Researcher: What is the starting design, and how does it sit?

Modeller: It is a nanobody against a STAS domain-containing protein from Chloroflexota. Nothing here has been made or assayed; structures and outcomes alike are computed.

Researcher: The target's sequence is MMKISVSQAKGRIEVTILRPHGDLDAASYTDLIAAAQEARQAGASDILLDLAGTPYMSSSGLVALQSIAALLRDEEPPDLEAGWDAIRAIKRGPEAGFQEHFKLLNPRPRVSHVLEMVGFTRFLEVHTDLEEAVASF

The starting binder's is QVQLQESGGGLVQAGGSLRLSCKASGINFDDSIFTWYRQAPGKERELVALIIGLGLKGTVDSVKGRFTISRDNVQNTVYLEMNNLKPEDTAVYYCNAFDLEAFRQYWGQGTQVTVSS

Modelled complex:
Amino acid sequence: MMKISVSQAKGRIEVTILRPHGDLDAASYTDLIAAAQEARQAGASDILLDLAGTPYMSSSGLVALQSIAALLRDEEPPDLEAGWDAIRAIKRGPEAGFQEHFKLLNPRPRVSHVLEMVGFTRFLEVHTDLEEAVASF
Amino acid sequence: QVQLQESGGGLVQAGGSLRLSCKASGINFDDSIFTWYRQAPGKERELVALIIGLGLKGTVDSVKGRFTISRDNVQNTVYLEMNNLKPEDTAVYYCNAFDLEAFRQYWGQGTQVTVSS
Repeated sequence: MMKISVSQAKGRIEVTILRPHGDLDAASYTDLIAAAQEARQAGASDILLDLAGTPYMSSSGLVALQSIAALLRDEEPPDLEAGWDAIRAIKRGPEAGFQEHFKLLNPRPRVSHVLEMVGFTRFLEVHTDLEEAVASF
Repeated sequence: QVQLQESGGGLVQAGGSLRLSCKASGINFDDSIFTWYRQAPGKERELVALIIGLGLKGTVDSVKGRFTISRDNVQNTVYLEMNNLKPEDTAVYYCNAFDLEAFRQYWGQGTQVTVSS
């Protein structure tokens, strides 16, 4: 099982920080989804995903991010067609389109490149400073 | 040797349908991002649709509801089903694969789609 550290930080509101350790791939992506679901069930409404410990993210990792984003909007399980189309529509206005309750911190260069290439950075905020990320919620 | 072979293009009347295929070899098909792009004469190449991994996929708004991307992991083939075609869909369509493990991108040669009014 993937090791995921869970902590809390308080900015304007309380933010749950998930820190996966290792690759996000077919063997581990469901562990990350489960950690987000458990945090949500425990009352978390705002999650910051710290990717500093994740050197590689496969296509399954991208599915996990989409699933968590949907979970935190209280939406139905991901309809991959609808989710992708929403990303394209969001590109027209960043303030109108960004996910308010799920943000990313410190993706490594290869992971960051993949996120940009597939368009996830158009609806998920990516931060490089923990205090700024927490304050942004 | 990496090869992406597109097929299925042609001439079709407006309202018609075509299915494009992109057969891939020499790459990690299961962990690659496949994208269809198109380029009309005098215009820049533009993204049309992509499919990632276990089923994360989508199309740009201009073709939503008309085009569907899919993959066949046994045949190592990605498809673009195009329905209710319009003259503005006329372009050369290109398959692109980004092999996530190799961190490299590959292009096919393109297939012409022409939609007459």

Modeller: Numbering runs sequentially along each chain. In the binder's CDR1, Asp31 hydrogen-bonds to target Tyr56 and Ser59, and Ile33 rests on target Val118. From CDR2, Ile52 and Leu56 cover a hydrophobic patch around target Leu62. CDR3 lies along the target helix bearing Arg110, His113, Val114 and Met117, while framework Lys64 forms a salt bridge with target Asp85.

Researcher: What does p.Phe98Ser do in CDR3?

Modeller: It is predicted to be harmful. Phe98 lies against target His113 and Met117, a surface that small, polar serine probably cannot cover. The candidate has no reliable pose.

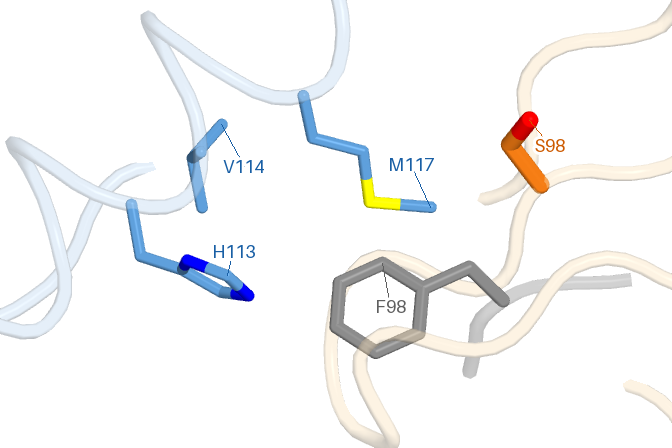
The p.Phe98Ser site with the old side chain in gray, the new in orange, and target His113, Val114 and Met117 in blue. Only one of the repeated predictions is pictured each time, with dashes for its possible hydrogen bonds; the discussion ignores those that don't recur across predictions.

Researcher: And p.Thr59Ile in CDR2?

Modeller: Predicted binding is essentially unchanged, so the edit is not kept. The binder's Thr59 has no stable contact, and isoleucine only grazes target Trp84.

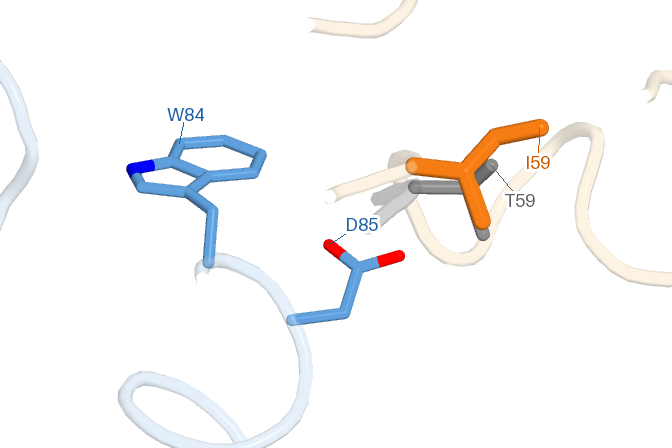
The p.Thr59Ile site with target Trp84 and Asp85.

Researcher: How does p.Leu56Phe fare in that loop?

Modeller: It is inferior by the score. Leucine nestles against target Leu62, Val63 and Leu80. A rigid ring may fit there less well, though the new pose is uncertain.

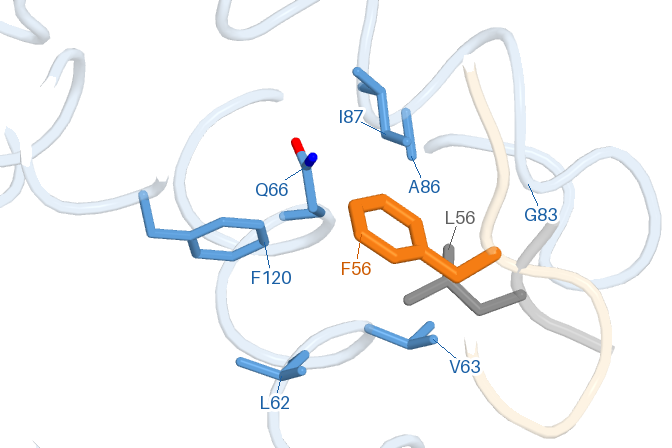
The p.Leu56Phe site with target Leu62, Val63, Gln66 and Phe120.

Researcher: What about p.Asp31Leu/p.Gly53Leu/p.Leu100Glu, across all three CDRs?

Modeller: The combination is expected to reduce affinity. It removes Asp31's hydrogen-bonding group, adds bulk where Gly53 skims target Ser59, and puts a charge where Leu100 meets target Ser58, Ser59 and Val114. The pose is unresolved, and no single edit can be blamed.

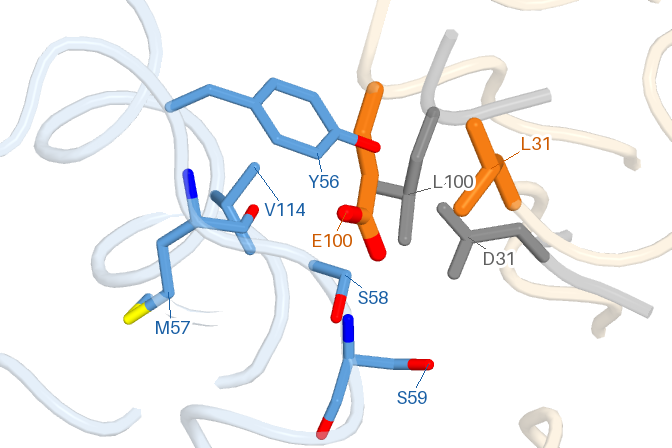
The p.Leu100Glu and p.Asp31Leu sites with target Tyr56, Ser58, Ser59 and Val114.

Researcher: And p.Leu100Val alone in CDR3?

Modeller: Predicted binding is reduced, with no dependable pose. Valine is still hydrophobic but shorter, so it may not span target Ser58, Ser59 and Val114 as leucine does.

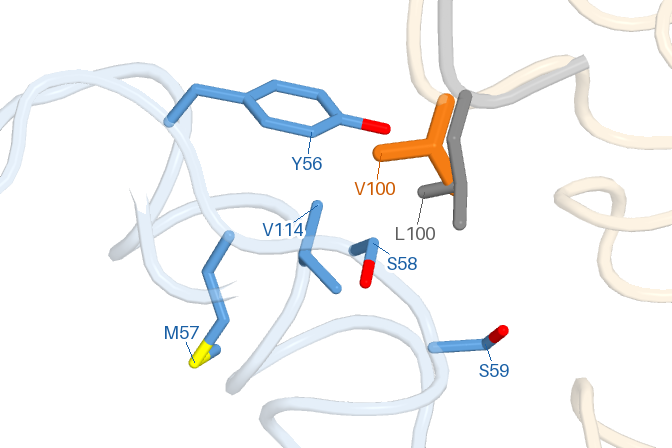
The p.Leu100Val site with target Ser58, Ser59 and Val114.

Researcher: What about p.Leu100Asp?

Modeller: It is far inferior by the score. Aspartate has roughly leucine's shape, but burying its charge beside target Val114 would probably be costly. Its placement is uncertain.

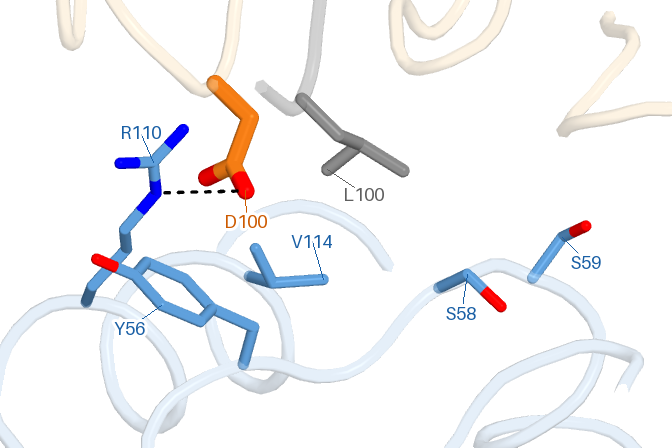
The p.Leu100Asp site with target Ser58, Ser59, Arg110 and Val114.

Researcher: Back in CDR2, what does p.Leu56His do?

Modeller: It is predicted to be harmful, and the pose is doubtful. Together with the phenylalanine result, this suggests that target Leu62, Val63 and Leu80 prefer an aliphatic partner to a ring.

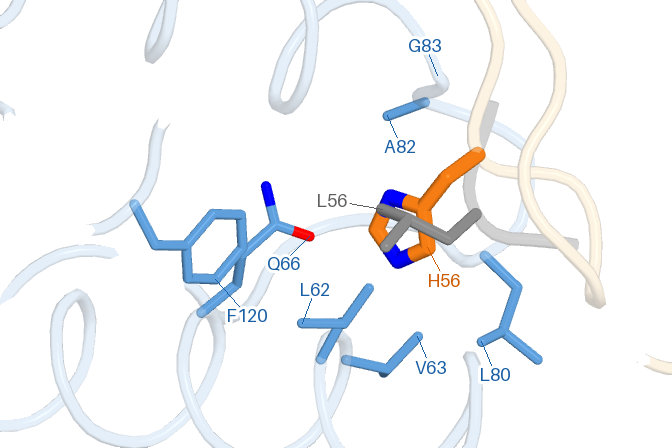
The p.Leu56His site with target Leu62, Val63 and Leu80.

Researcher: And p.Gly53Lys/p.Thr59Asn/p.Phe98Val, in CDR2 and CDR3?

Modeller: Predicted binding is greatly reduced, and no clear pose emerges. Lysine might crowd target Ser59, and valine offers target His113 and Met117 less surface, while the binder's Thr59 has no steady contact to lose. Their effects cannot be separated.

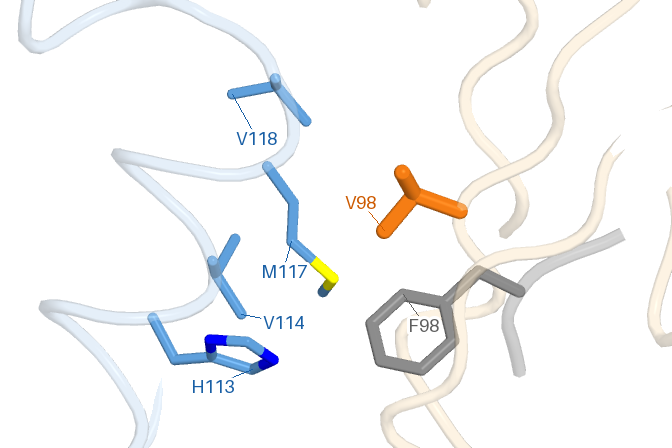
The p.Phe98Val site with target His113, Val114, Met117 and Val118.

Researcher: What happens with p.Glu101Ser in CDR3?

Modeller: It is predicted to be harmless, but offers no advantage and is dropped. Glu101 hydrogen-bonds to target Arg110 through its backbone. Serine lacks that bond and brushes target Tyr56, while binder Leu47 gains contact with target Trp84. The acidic side chain seems dispensable.

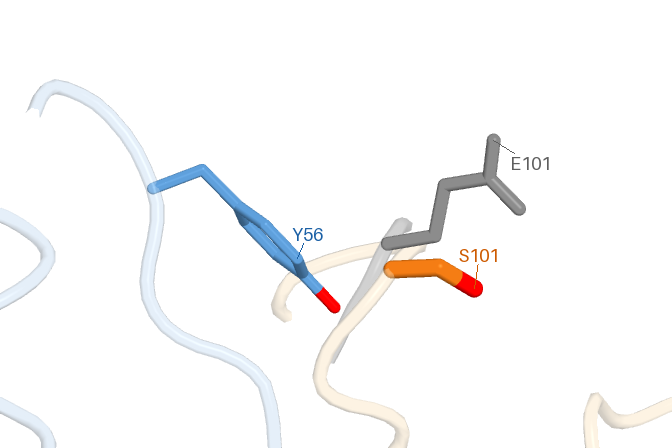
The p.Glu101Ser site with target Tyr56.

Researcher: And p.Asp31Thr in CDR1?

Modeller: It is expected to reduce affinity sharply. Aspartate hydrogen-bonds to target Tyr56 and to both the side chain and backbone of target Ser59. Threonine's shorter reach may not support that network, although its pose is unreliable.

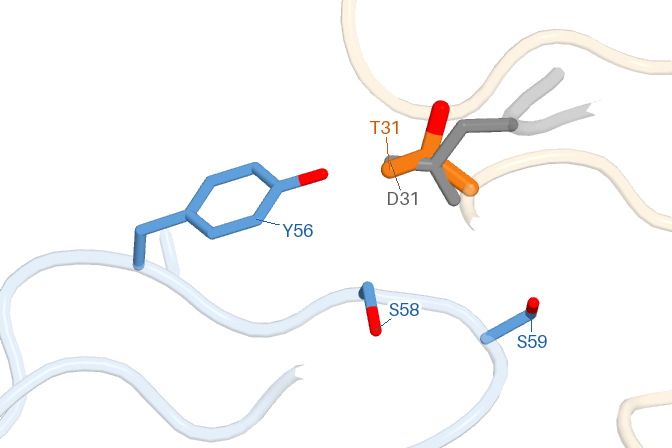
The p.Asp31Thr site with target Tyr56, Ser58 and Ser59.

Researcher: How does p.Phe103Thr do in CDR3?

Modeller: It is inferior by the score, with an uncertain pose. The ring rests on target Arg110 and His113, both good partners for an aromatic face, which threonine lacks.

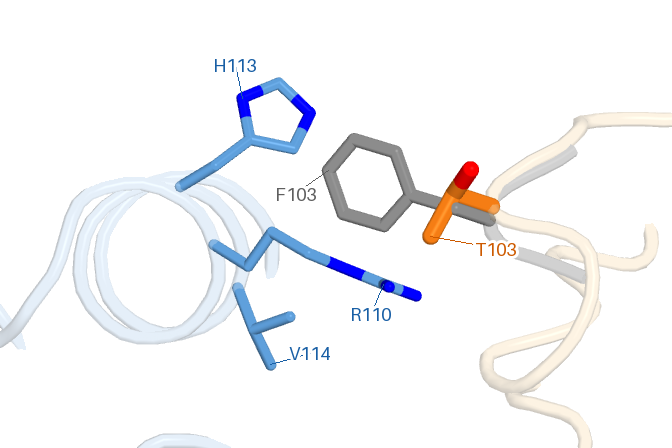
The p.Phe103Thr variant laid onto the earlier design's pose, with target Arg110, His113 and Val114.

Researcher: What about p.Asp31Asn/p.Ile52Val/p.Lys57Arg, in CDR1 and CDR2?

Modeller: Predicted binding is greatly improved, making this the best design so far. Asn31 keeps the hydrogen bonds to target Tyr56 and the Ser59 backbone, loses the one to that serine's side chain, and adds packing on target Ser58. Val52 touches target Ser59, Leu62 and Val118 more lightly than isoleucine. Arg57 loses lysine's faint contact with target Glu81 and Trp84, and binder Leu100 loses its backbone bond to target Arg110. These contacts do not explain the gain, and no edit can be credited alone.

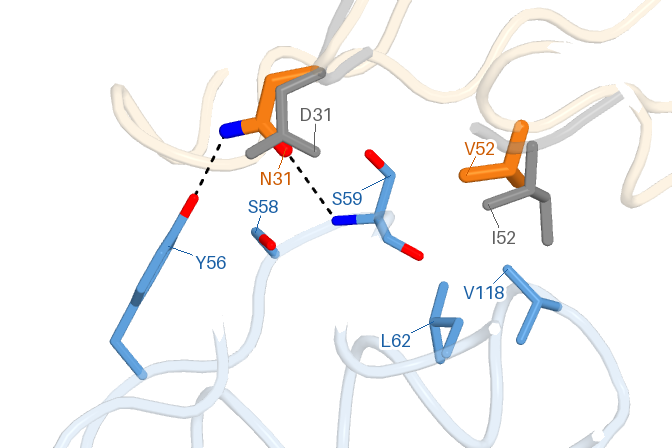
The p.Asp31Asn and p.Ile52Val sites, with the old binder laid onto the new pose, beside target Tyr56, Ser58, Ser59, Leu62 and Val118.

Researcher: On that design, what does p.Gly53Ser do in CDR2?

Modeller: It is superior by the score and is carried forward. The pose shifts, and serine grazes target Val63 where glycine grazed target Ser59. Binder Leu47 and Leu56 gain packing on target Trp84 and Leu80 respectively, though binder Ile33 leaves target Val118 and binder Asp61 nears the like-charged target Asp85. The benefit may come from this repositioning.

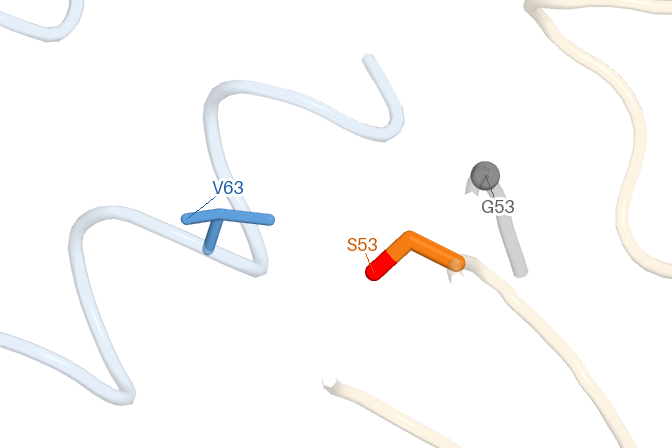
The p.Gly53Ser site, with the old binder laid onto the new pose, beside target Val63.

Researcher: And p.Leu100Gln in CDR3?

Modeller: It is predicted to be very harmful. Glutamine keeps contact with target Ser58 and hydrogen-bonds to target Ser59 and, through its backbone, Arg110, but gives up target Val114. As the pose moves, binder Asn31 loses its bond to the target Ser59 backbone, and the packing on target Trp84 and Leu80 disappears. The new bonds apparently cannot compensate.

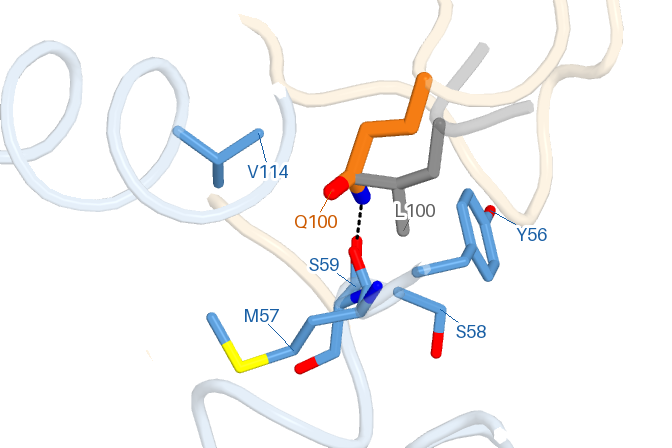
The p.Leu100Gln site with target Ser58, Ser59 and Val114.

Researcher: What about p.Leu100Phe?

Modeller: Predicted binding is much reduced. The ring retains leucine's partners and adds target Tyr56 and Met57, yet the binder shifts and again loses its packing on target Trp84 and Leu80. Extra bulk here seems to disturb the fit elsewhere.

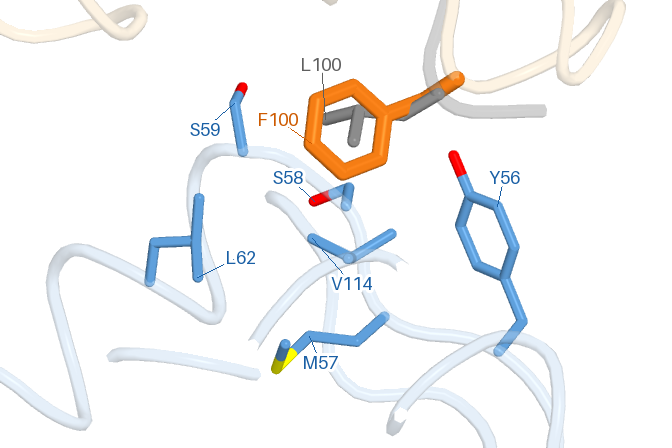
The p.Leu100Phe site with target Tyr56, Met57, Ser58, Ser59 and Val114.

Researcher: And p.Phe98Trp in the same loop?

Modeller: It is expected to reduce affinity. Tryptophan covers target His113 and Met117 as phenylalanine does, and binder Ile33 regains target Val118, so the contacts leave the decline unexplained.

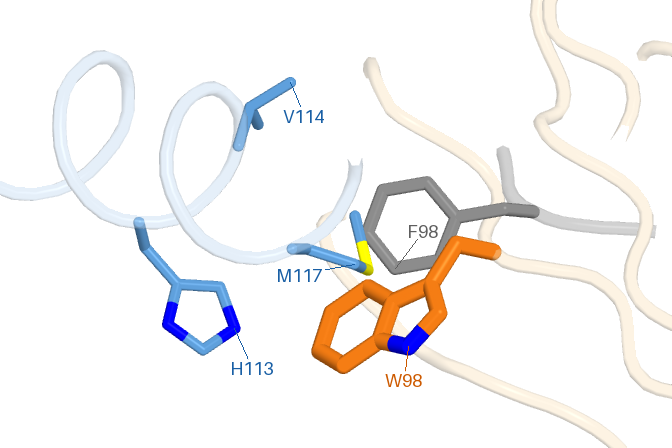
The p.Phe98Trp site with target His113, Val114 and Met117.

Researcher: How does p.Arg57Tyr/p.Gly58Phe/p.Phe103Gln fare, in CDR2 and CDR3?

Modeller: It is far inferior by the score. In the best design so far, Arg57 forms a salt bridge with target Glu81. Tyrosine trades that for packing on target Gly83 and Trp84 and a backbone bond to the latter. Binder Phe58 loses glycine's light contacts, and Gln103 keeps target Arg110 but loses His113. The pose also shifts, separating binder Leu47 from target Trp84. Any of these changes could contribute.

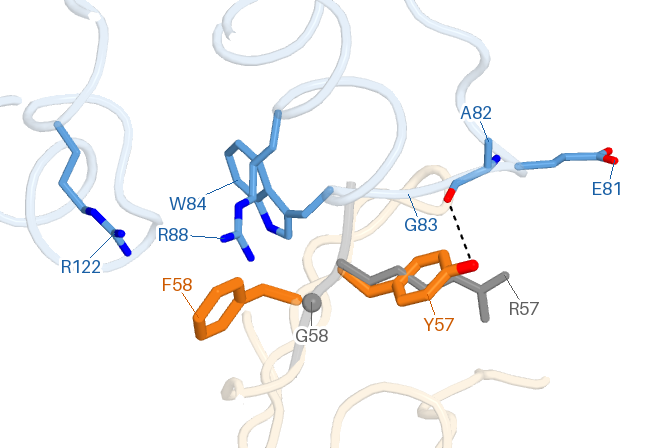
The p.Arg57Tyr and p.Gly58Phe sites, with the old binder laid onto the new pose, beside target Glu81, Gly83 and Trp84.

Researcher: And p.Phe103Tyr in CDR3?

Modeller: It is expected to enhance affinity and is kept. The ring stays against target Arg110 and His113 and gains a hydrogen bond to the histidine, plausibly through its hydroxyl. The pose adjusts: binder Asn31 gains a bond to target Ser59, and binder Asp61 moves from target Asp85 to Lys91, although the Leu47 and Leu56 contacts with target Trp84 and Leu80 lapse.

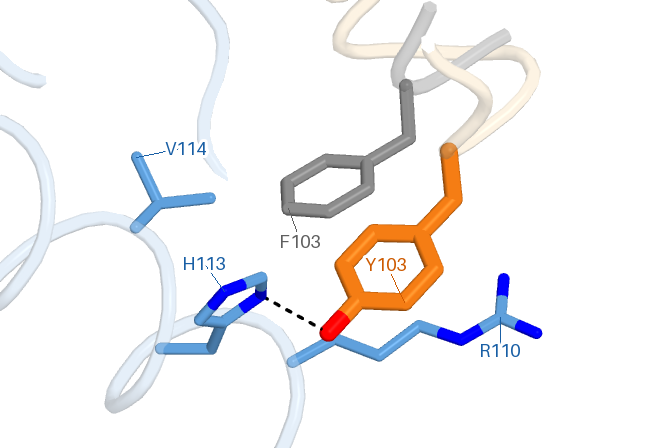
The p.Phe103Tyr site with target Arg110, His113 and Val114.

Researcher: Which design is best overall?

Modeller: The one carrying p.Asp31Asn/p.Ile52Val/p.Gly53Ser/p.Lys57Arg/p.Phe103Tyr. It is far superior to the start by the score, and its modelled interface is confident.

Its sequence is QVQLQESGGGLVQAGGSLRLSCKASGINFDNSIFTWYRQAPGKERELVALIVSLGLRGTVDSVKGRFTISRDNVQNTVYLEMNNLKPEDTAVYYCNAFDLEAYRQYWGQGTQVTVSS

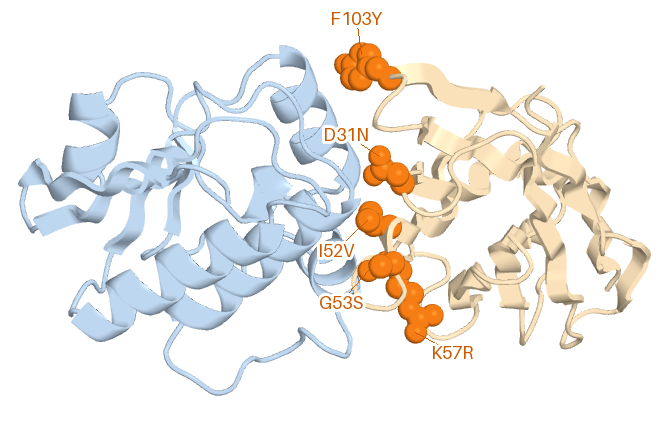
The final complex, with the target in pale blue, the binder in pale orange and side chains that differ from the start as orange spheres.

Researcher: What does this target want from a binder?

Modeller: The predictions favor closely fitted hydrophobic side chains with a few well-placed hydrogen bonds. In the binder's CDR3, that means phenylalanine at 98 against target His113 and Met117, leucine at 100 against target Ser58, Ser59 and Val114, and tyrosine at 103 against target Arg110 and His113. Binder position 31 suits asparagine or aspartate, bonding to target Tyr56 and Ser59. CDR2 does well with serine at 53 and with aliphatic Val52 and Leu56 over target Leu62, though the valine is never assessed alone. Binder positions 59 and 101 tolerate the single edits tried.

The predictions disfavor threonine at binder position 31, phenylalanine or histidine at 56, a much smaller or larger residue at 98, loss of the ring at 103, and every replacement tried for Leu100, even those that make new contacts.